Mutations in a minibinder against the enamine deaminase RidA

This site on RidA, an enamine deaminase from an unclassified Arthrobacter, presents two kinds of chemistry side by side. A helix face rich in alanine and its neighbouring loops offer mostly nonpolar surface, while acidic and basic side chains stand at the margins. A binder has to cover the first without burying the second unpaired. All structures and binding effects described here are computed, not measured.

The target sequence is: MKRKLEAATVGPFSAGIISDGICYLSAQGGLDPMTGDVVPGGIRAETRQAMENIAAILASGGMTLDDVLTVTCYLTDISEWPAMNEEYASHFGADQILPARTAVAVAALPLNLRIEIAATARAPR

The starting design, a minibinder of 73 residues, is: MKVEIEILAKRRNYIIFRVRMEDGSEAIFLARDGKLRAFVLPPKKAREVLKRVLEESGMTEEEFIKYVKELAQ

Computed backbone of the complex, before any changes:
């Protein structure tokens, strides 16, 4: 049975969809939820904000980052991968089983974002 | 006004919590470094809930986050 997370969006899509025990999240960028602007501070700041946006959306459905199964990182500049990776890693605990992950370069992202992060998570039925 | 706070997640560097007001309005916040860093949409409603809680309690945002951290221990 398909259901939508209650987190609202500003476009023609859902923040998350739960079906058959899996939550599928739309990609999140480093957007300040108060203003809608890209956060200052470059790839590390954008990665931090994107991960925090994901964590908050998951919490609205009773999930945490411990429930994440897959992650896809979309970067506009692959040379920024090491700095992105350091910030990304800081969001997971030392004993946590880490999500499966892909990181790729793309030609551009909306709003001139440096990164967008998409994820799936295990969800309550 | 009665306010219900539910801790949804706690990690070393942030806390995520739900605030529910007596009239059924609610919002979800993420706090890190003594500041609110994320809201679950819709942001206008989240700001309204926060404003009401701070007015009713007489707390600053920083004081409110400290209070929530104490509840989470």
């Amino acid at each position: 049975m398909k259901r939508k997370l209650e987190a609202a969006t500003v476009g023609p899509f859902s923040a998350g969809i739960i079906s058959d025990g899996i939550c599928y999240l739309s990609a999140q960028g480093g957007l300040d939820p108060m203003t809608g602007d890209v956060v200052p501070g470059g790839i590390r700041a954008e990665t931090r904000q994107a991960m925090e946006n994901i964590a908050a959306i998951l919490a609205s459905g009773g999930m945490t980052l411990d429930d994440v199964l897959t992650v896809t990182c979309y970067l506009t500049d692959i040379s920024e991968w090491p700095a992105m990776n350091e910030e990304y890693a800081s969001h997971f605990g030392a004993d946590q089983i880490l999500p499966a992950r892909t990181a790729v370069a793309v030609a551009a992202l909306p709003l001139n974002l440096r990164i967008e992060i998409a994820a799936t998570a295990r969800a309550p039925r | 006004m009665k306010v219900e706070i539910e801790i949804l997640a706690k990690r070393r560097n942030y806390i995520i919590f739900r605030v529910r007001m007596e009239d059924g309005s609610e919002a979800i916040f993420l706090a890190r470094d003594g500041k609110l860093r994320a809201f679950v949409l819709p942001p206008k409603k989240a700001r309204e809930v926060l404003k009401r809680v701070l007015e009713e309690s007489g707390m600053t945002e920083e004081e409110f986050i400290k209070y929530v951290k104490e509840l989470a221990q």

In the starting model, the binder lays a sheet across the target helix. Its L8, Y14, I16, I28 and L30 together cover target E52, A55, A59 and S60, while its R11 and R32 form salt bridges with target D66 and E52, respectively. Beyond the fourth strand, binder F39 and R47 meet target M34, and binder V40 sits among target A7, A56, I57 and S60.

Trial 1 flags A38L for a predicted loss of affinity. Binder A38, on the fourth strand, lies just within reach of target P33, Q49, E52, N53 and A56. With leucine there, the binder cannot be placed reliably on the target. The likely inference is that a space bordered by these residues accepts a methyl group but not a larger, branched side chain.

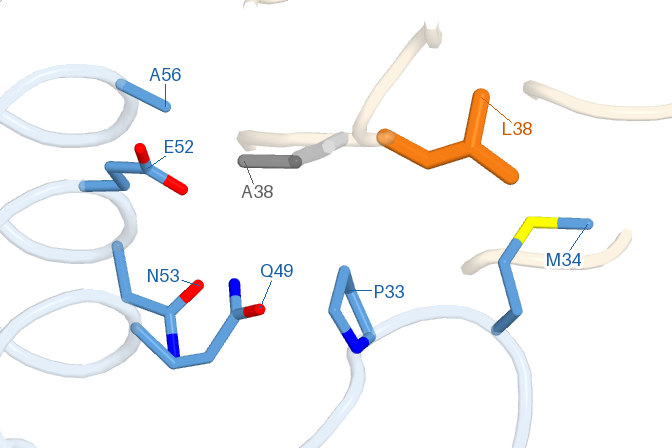
A38L is laid onto the earlier design's pose, with the old side chain gray, the new one orange, and target residues including P33, E52, N53 and A56 blue. Here and below, any dashes link polar atoms that lie close in one sampled model; the text follows the consensus of the predictions, so the two can differ.

In trial 2, L30K is swapped into the starting design and impairs predicted binding. Binder L30, on the third strand, rests against target E52. A lysine might seem a natural partner for that glutamate, but the variant has no dependable bound arrangement. Leucine may suit the glutamate's carbon stem, with binder R32 already answering its charge.

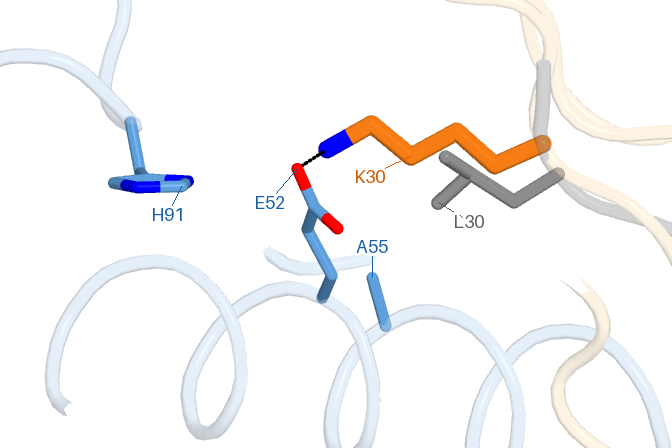
L30K is shown with target E52, A55 and H91.

If the binder takes on L50K, as in trial 3, its engagement with the target is expected to improve. L50, on the binder's first helix, has no consistent target contact, whereas lysine just brushes target M34. So faint a contact hardly explains the gain. The mutation is carried forward into the best design so far.

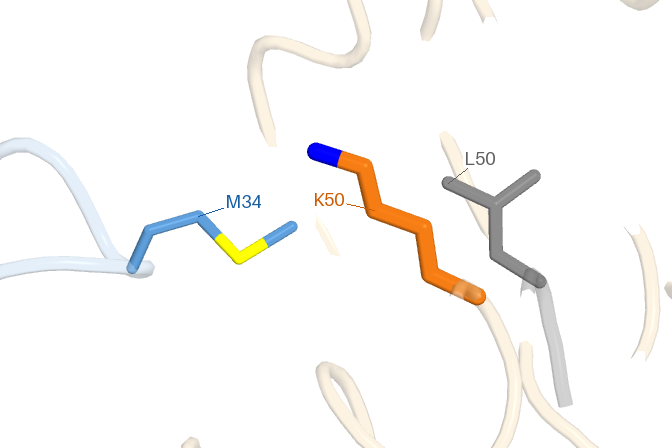
L50K is shown beside target M34.

If Y14N is made, as in trial 4, binding is predicted to be much poorer. Binder Y14, on the second strand, lies against target E52 in the best design so far, and the asparagine variant finds no clear placement. A short amide probably cannot replace the broad surface that an aromatic ring offers the target helix.

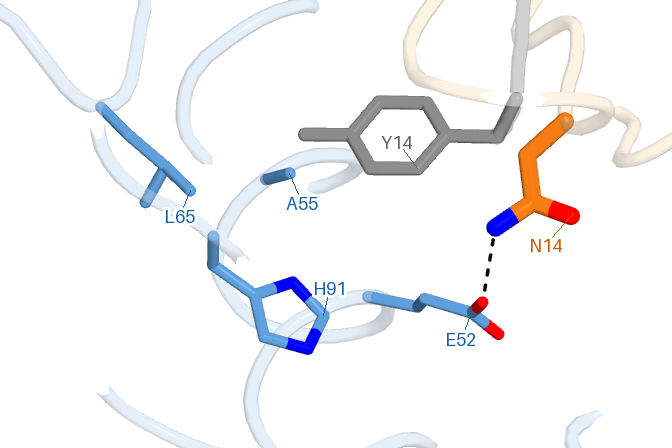
Y14N is shown with target E52, A55, L65 and H91.

Trial 5 tests A38H, and the computed verdict is a loss. Alanine's glancing contacts with target P33 and the helix around N53 give way to an uncertain complex. Histidine and leucine differ in chemistry but both outsize alanine, which points to limited room at this binder position.

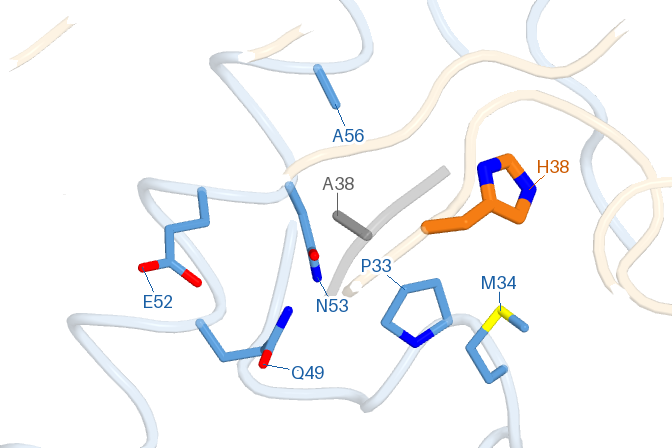
A38H is shown among target P33, M34, Q49, E52, N53 and A56.

Trial 6 flags R37V for a predicted drop in affinity. Binder R37, on the fourth strand, has a backbone hydrogen bond to target Q49, while valine only skims target P33, Q49 and E52. Although valine has the same backbone groups, its branched side chain may shift the strand enough to lose that bond.

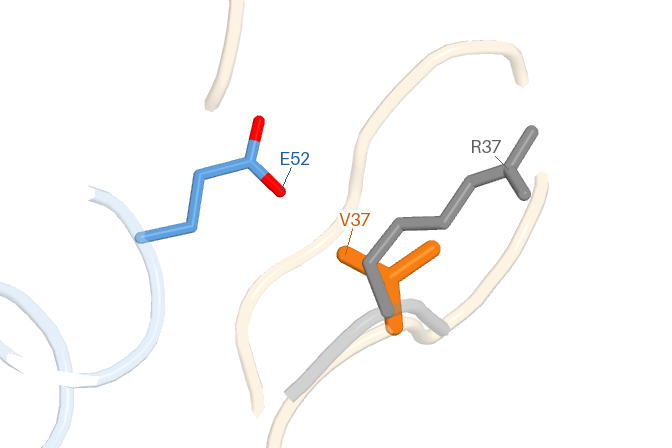
R37V is shown beside target E52.

In trial 7, R12P/F39M is swapped into the best design so far and greatly boosts predicted binding. Binder position 12 lies in a loop and keeps no regular target contact as either arginine or proline. At binder loop position 39, phenylalanine rests on target P33 and M34, whereas methionine spans P33 and A56.

The flexible methionine may fit better between the target's loop and helix, and proline may stiffen the binder's own loop. Neither mutation is tested alone, so the credit belongs to the pair, and both are carried forward.

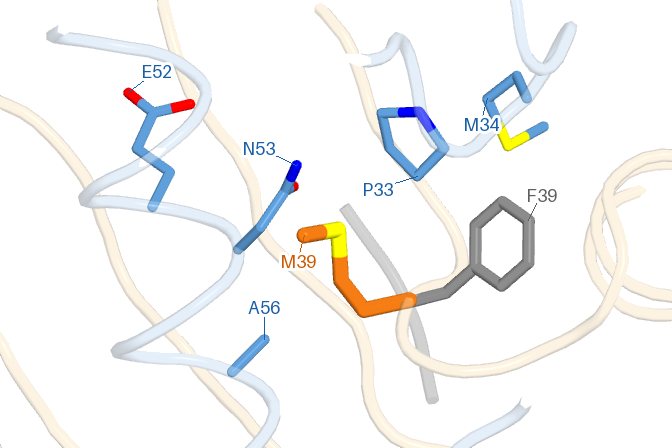
F39M is shown with target P33, M34, E52, N53 and A56.

If the binder takes on R11Q, as in trial 8, its engagement is expected to be severely impaired. Binder R11, on the first strand, pairs with target D66. Glutamine gives up that salt bridge and only grazes target L65, H91 and Q96, while a new bridge appears between binder D33 and target R48. The shifted contacts suggest that the binder settles differently, so the loss cannot be assigned simply to the missing charge.

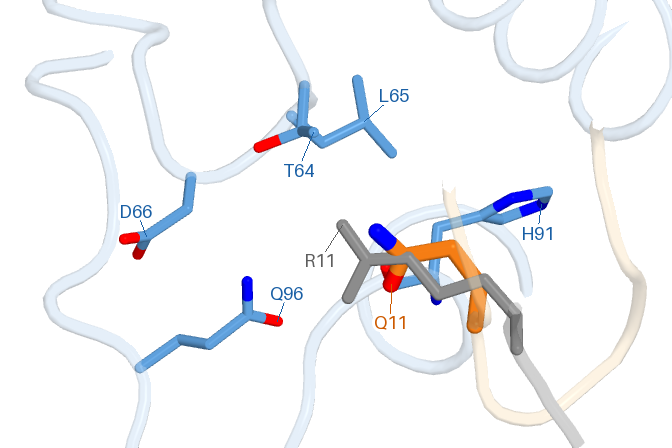
R11Q is shown with target T64, L65, D66, H91 and Q96.

With L41V, in trial 9, binding is predicted to be far poorer. Binder L41 is a loop residue in only light contact with target A8 and P33, yet the valine variant has no well-defined position on the target. Those contacts do not account for so large an effect. Leucine may instead help shape the loop that presents binder M39 and V40.

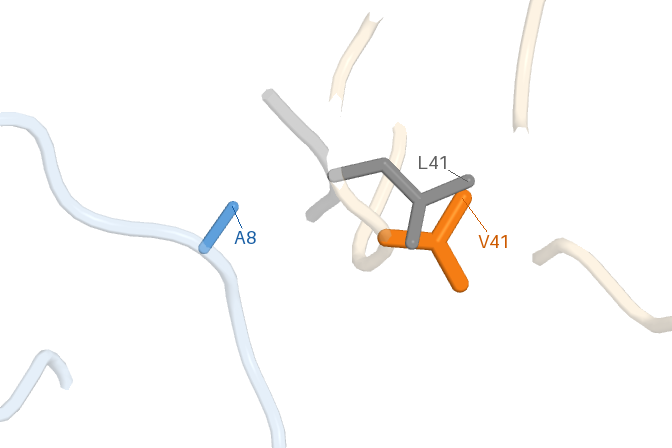
L41V is shown beside target A8.

Trial 10 tests Y14E/I28V, and the computed verdict is a large loss. Binder Y14 lies against target E52, and binder I28, on the third strand, against target S60. No trustworthy complex emerges once both are changed. Glutamate would bring a negative charge near E52 and valine would shorten the reach toward S60, but their effects cannot be separated.

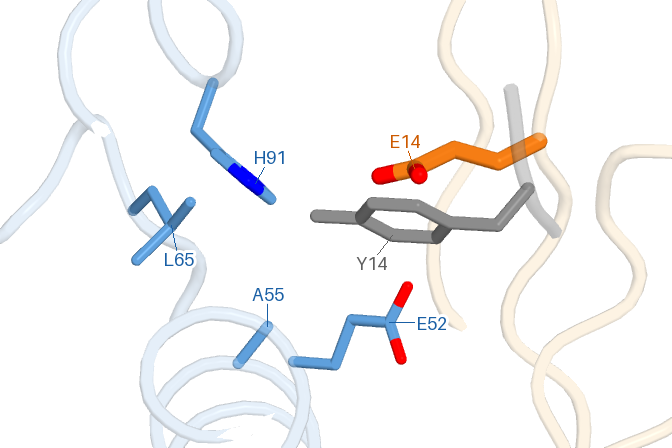
Y14E is shown with target E52, A55, L65 and H91.

Trial 11 flags V40M/R47W for a large predicted loss of affinity. Binder V40 nestles among target A7, A56 and I57 and shares a backbone hydrogen bond with target A8. Binder R47, on the first helix, lies along target M34 and hydrogen bonds to its backbone. The variant's placement is unresolved. Tryptophan may be unable to reproduce arginine's bond, or methionine may fit poorly, and either could be responsible.

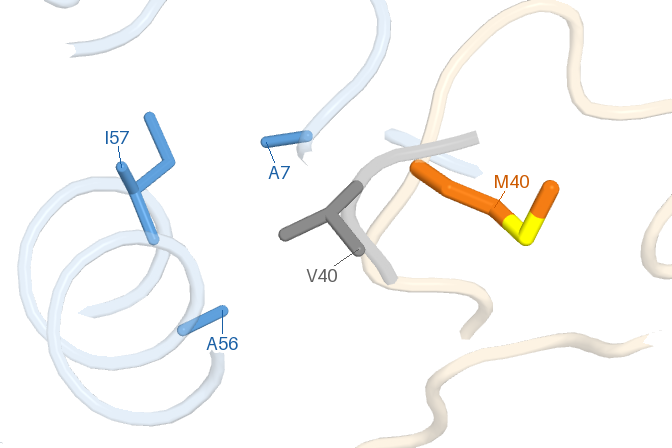
V40M is shown with target A7, A56 and I57.

In trial 12, R11N/V40Y is swapped into the best design so far and sharply impairs modelled binding. The mutations replace both the binder's partner for target D66 and the valine facing target A7, A56 and I57, and no reliable bound structure results. Tyrosine is plausibly too bulky so near the backbone bond to target A8, though the asparagine may contribute too.

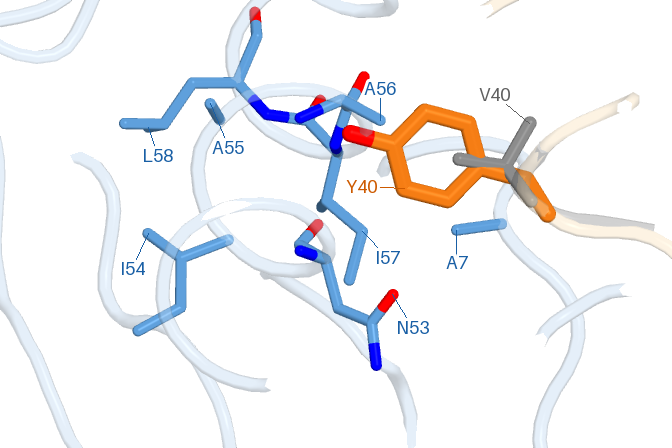
V40Y is laid onto the earlier design's pose, with target residues including A7, N53, A56 and I57.

If the binder takes on K50V, as in trial 13, its engagement is expected to weaken greatly. Binder K50 by now rests against target M34, and valine does too, so the contacts leave the loss unexplained. Lysine has been favored over both leucine and valine, which may reflect a preference for a long, polar side chain at this helix position.

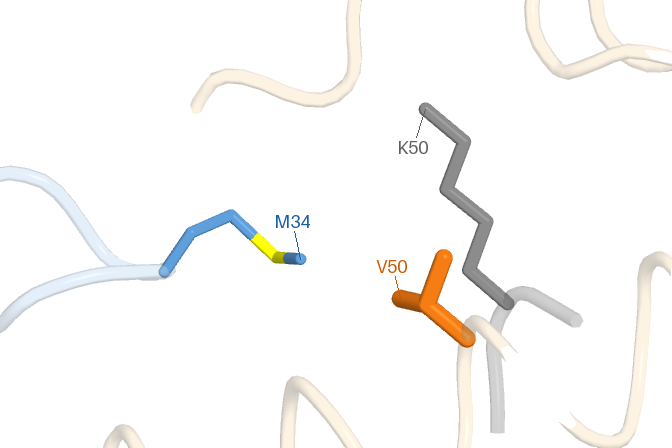
K50V is shown beside target M34.

If R32Q is made, as in trial 14, binding is predicted to be much weaker. Binder R32, on the third strand, lies against target R48 and E52 and forms a salt bridge with the latter. Glutamine would relieve the closeness of two positive charges, but the variant cannot be positioned with any certainty. The bridge and arginine's long contact surface appear to outweigh that repulsion.

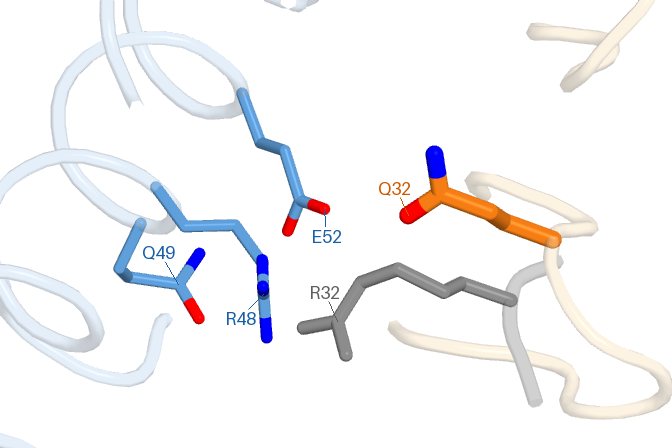
R32Q is shown with target R48, Q49 and E52.

Trial 15 tests A46I, and the computed verdict is a heavy loss. Binder A46, on the first helix, sits at the edge of contact with target P33 and M34, and isoleucine leaves the binding arrangement in doubt. The added bulk may crowd that target loop or disturb the binder's own packing. A light contact need not mean there is space to fill.

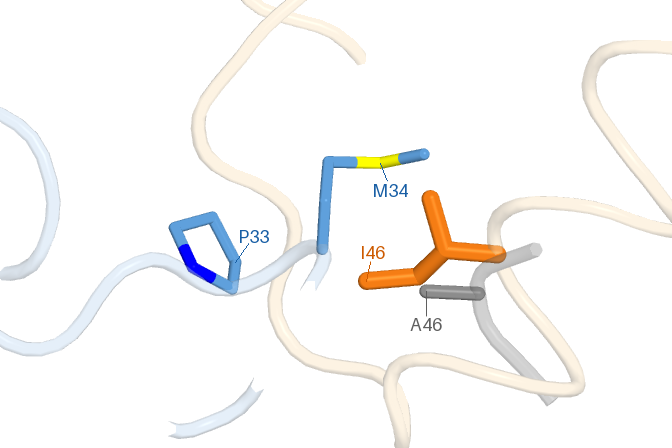
A46I is shown with target P33 and M34.

Trial 16 flags V40L for a predicted gain in affinity. Leucine in this binder loop keeps valine's contacts with target A7, A56 and I57, along with the backbone hydrogen bond to target A8. Since the partners are unchanged, the inference is that a slightly longer aliphatic side chain fills the same nonpolar space more snugly. The mutation is carried forward.

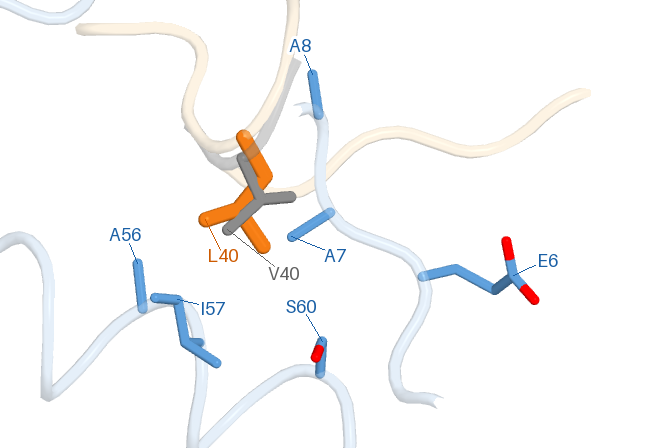
V40L is shown among target E6, A7, A8, A56, I57 and S60.

In trial 17, R11S is swapped into the best design so far and leaves predicted binding about the same. Serine loses the salt bridge to target D66 and makes no lasting contact in its place, so the bridge appears dispensable in this design. The contacts do not settle why glutamine cost so much earlier, although that trial preceded V40L. The binder retains R11.

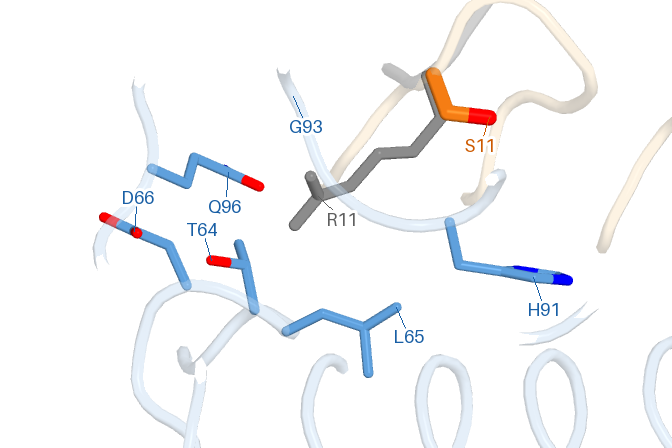
R11S is shown with target T64, L65, D66, H91, G93 and Q96.

If the binder takes on Y14R, as in trial 18, its engagement is expected to suffer greatly. Binder Y14 now covers target E52 and A55. Arginine could in principle pair with the glutamate, but the variant yields no convincing complex. Together with the other replacements here, this suggests that the ring's shape and surface matter more than a complementary charge.

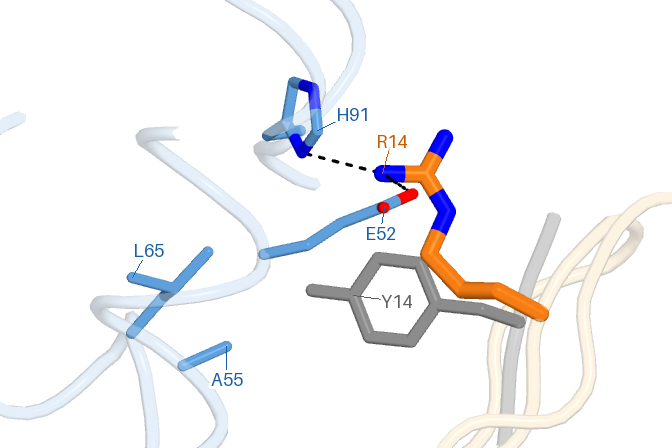
Y14R is shown with target E52, A55, L65 and H91.

The best design overall comes from trial 16 and carries R12P/F39M/V40L/L50K. It is predicted to bind far better than the starting design, and its interface is modelled with confidence.

Its sequence is: MKVEIEILAKRPNYIIFRVRMEDGSEAIFLARDGKLRAMLLPPKKAREVKKRVLEESGMTEEEFIKYVKELAQ

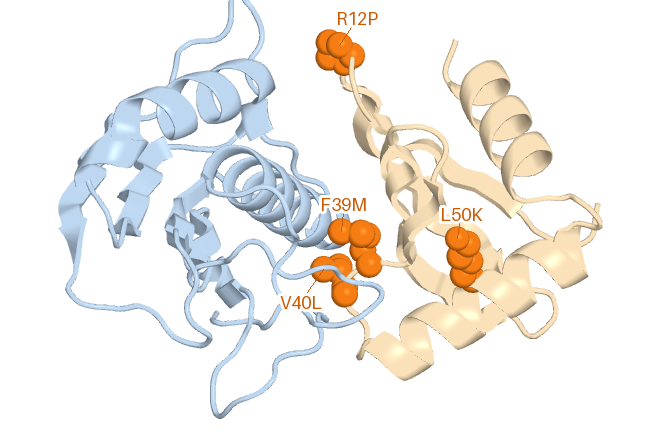
The whole final complex is shown with the target pale blue, the binder pale orange, and the side chains that differ from the start as orange spheres.

The predictions favor a binder that fits nonpolar loop side chains between the target's helix and its neighbouring loops. Binder position 40 does best with leucine against target A7, A56 and I57, its backbone bonded to target A8. Methionine at 39 spans target P33 and A56 and is supported jointly with proline at 12, while leucine is preferred to valine at 41. From the binder's helix, R47 and K50 meet target M34, and lysine at 50 outperforms both nonpolar alternatives tried.

On the binder's sheet, the predictions favor surrounding target E52 with tyrosine at 14, leucine at 30 and arginine at 32, and keeping arginine at 37, which ends up against target P33 and M34. Binder L8, I16 and I28 cover target A59, A55 and S60, though none is tested alone. Position 11 can take serine in the final design, so its salt bridge seems optional, despite the poor result for glutamine. The changes to avoid are larger residues at the alanines 38 and 46, polar or charged replacements at 14 and 30, and removal of the charge at 32. Methionine or tyrosine at 40 and tryptophan at 47 also merit caution, although they fare poorly only in paired mutations that leave the cause open.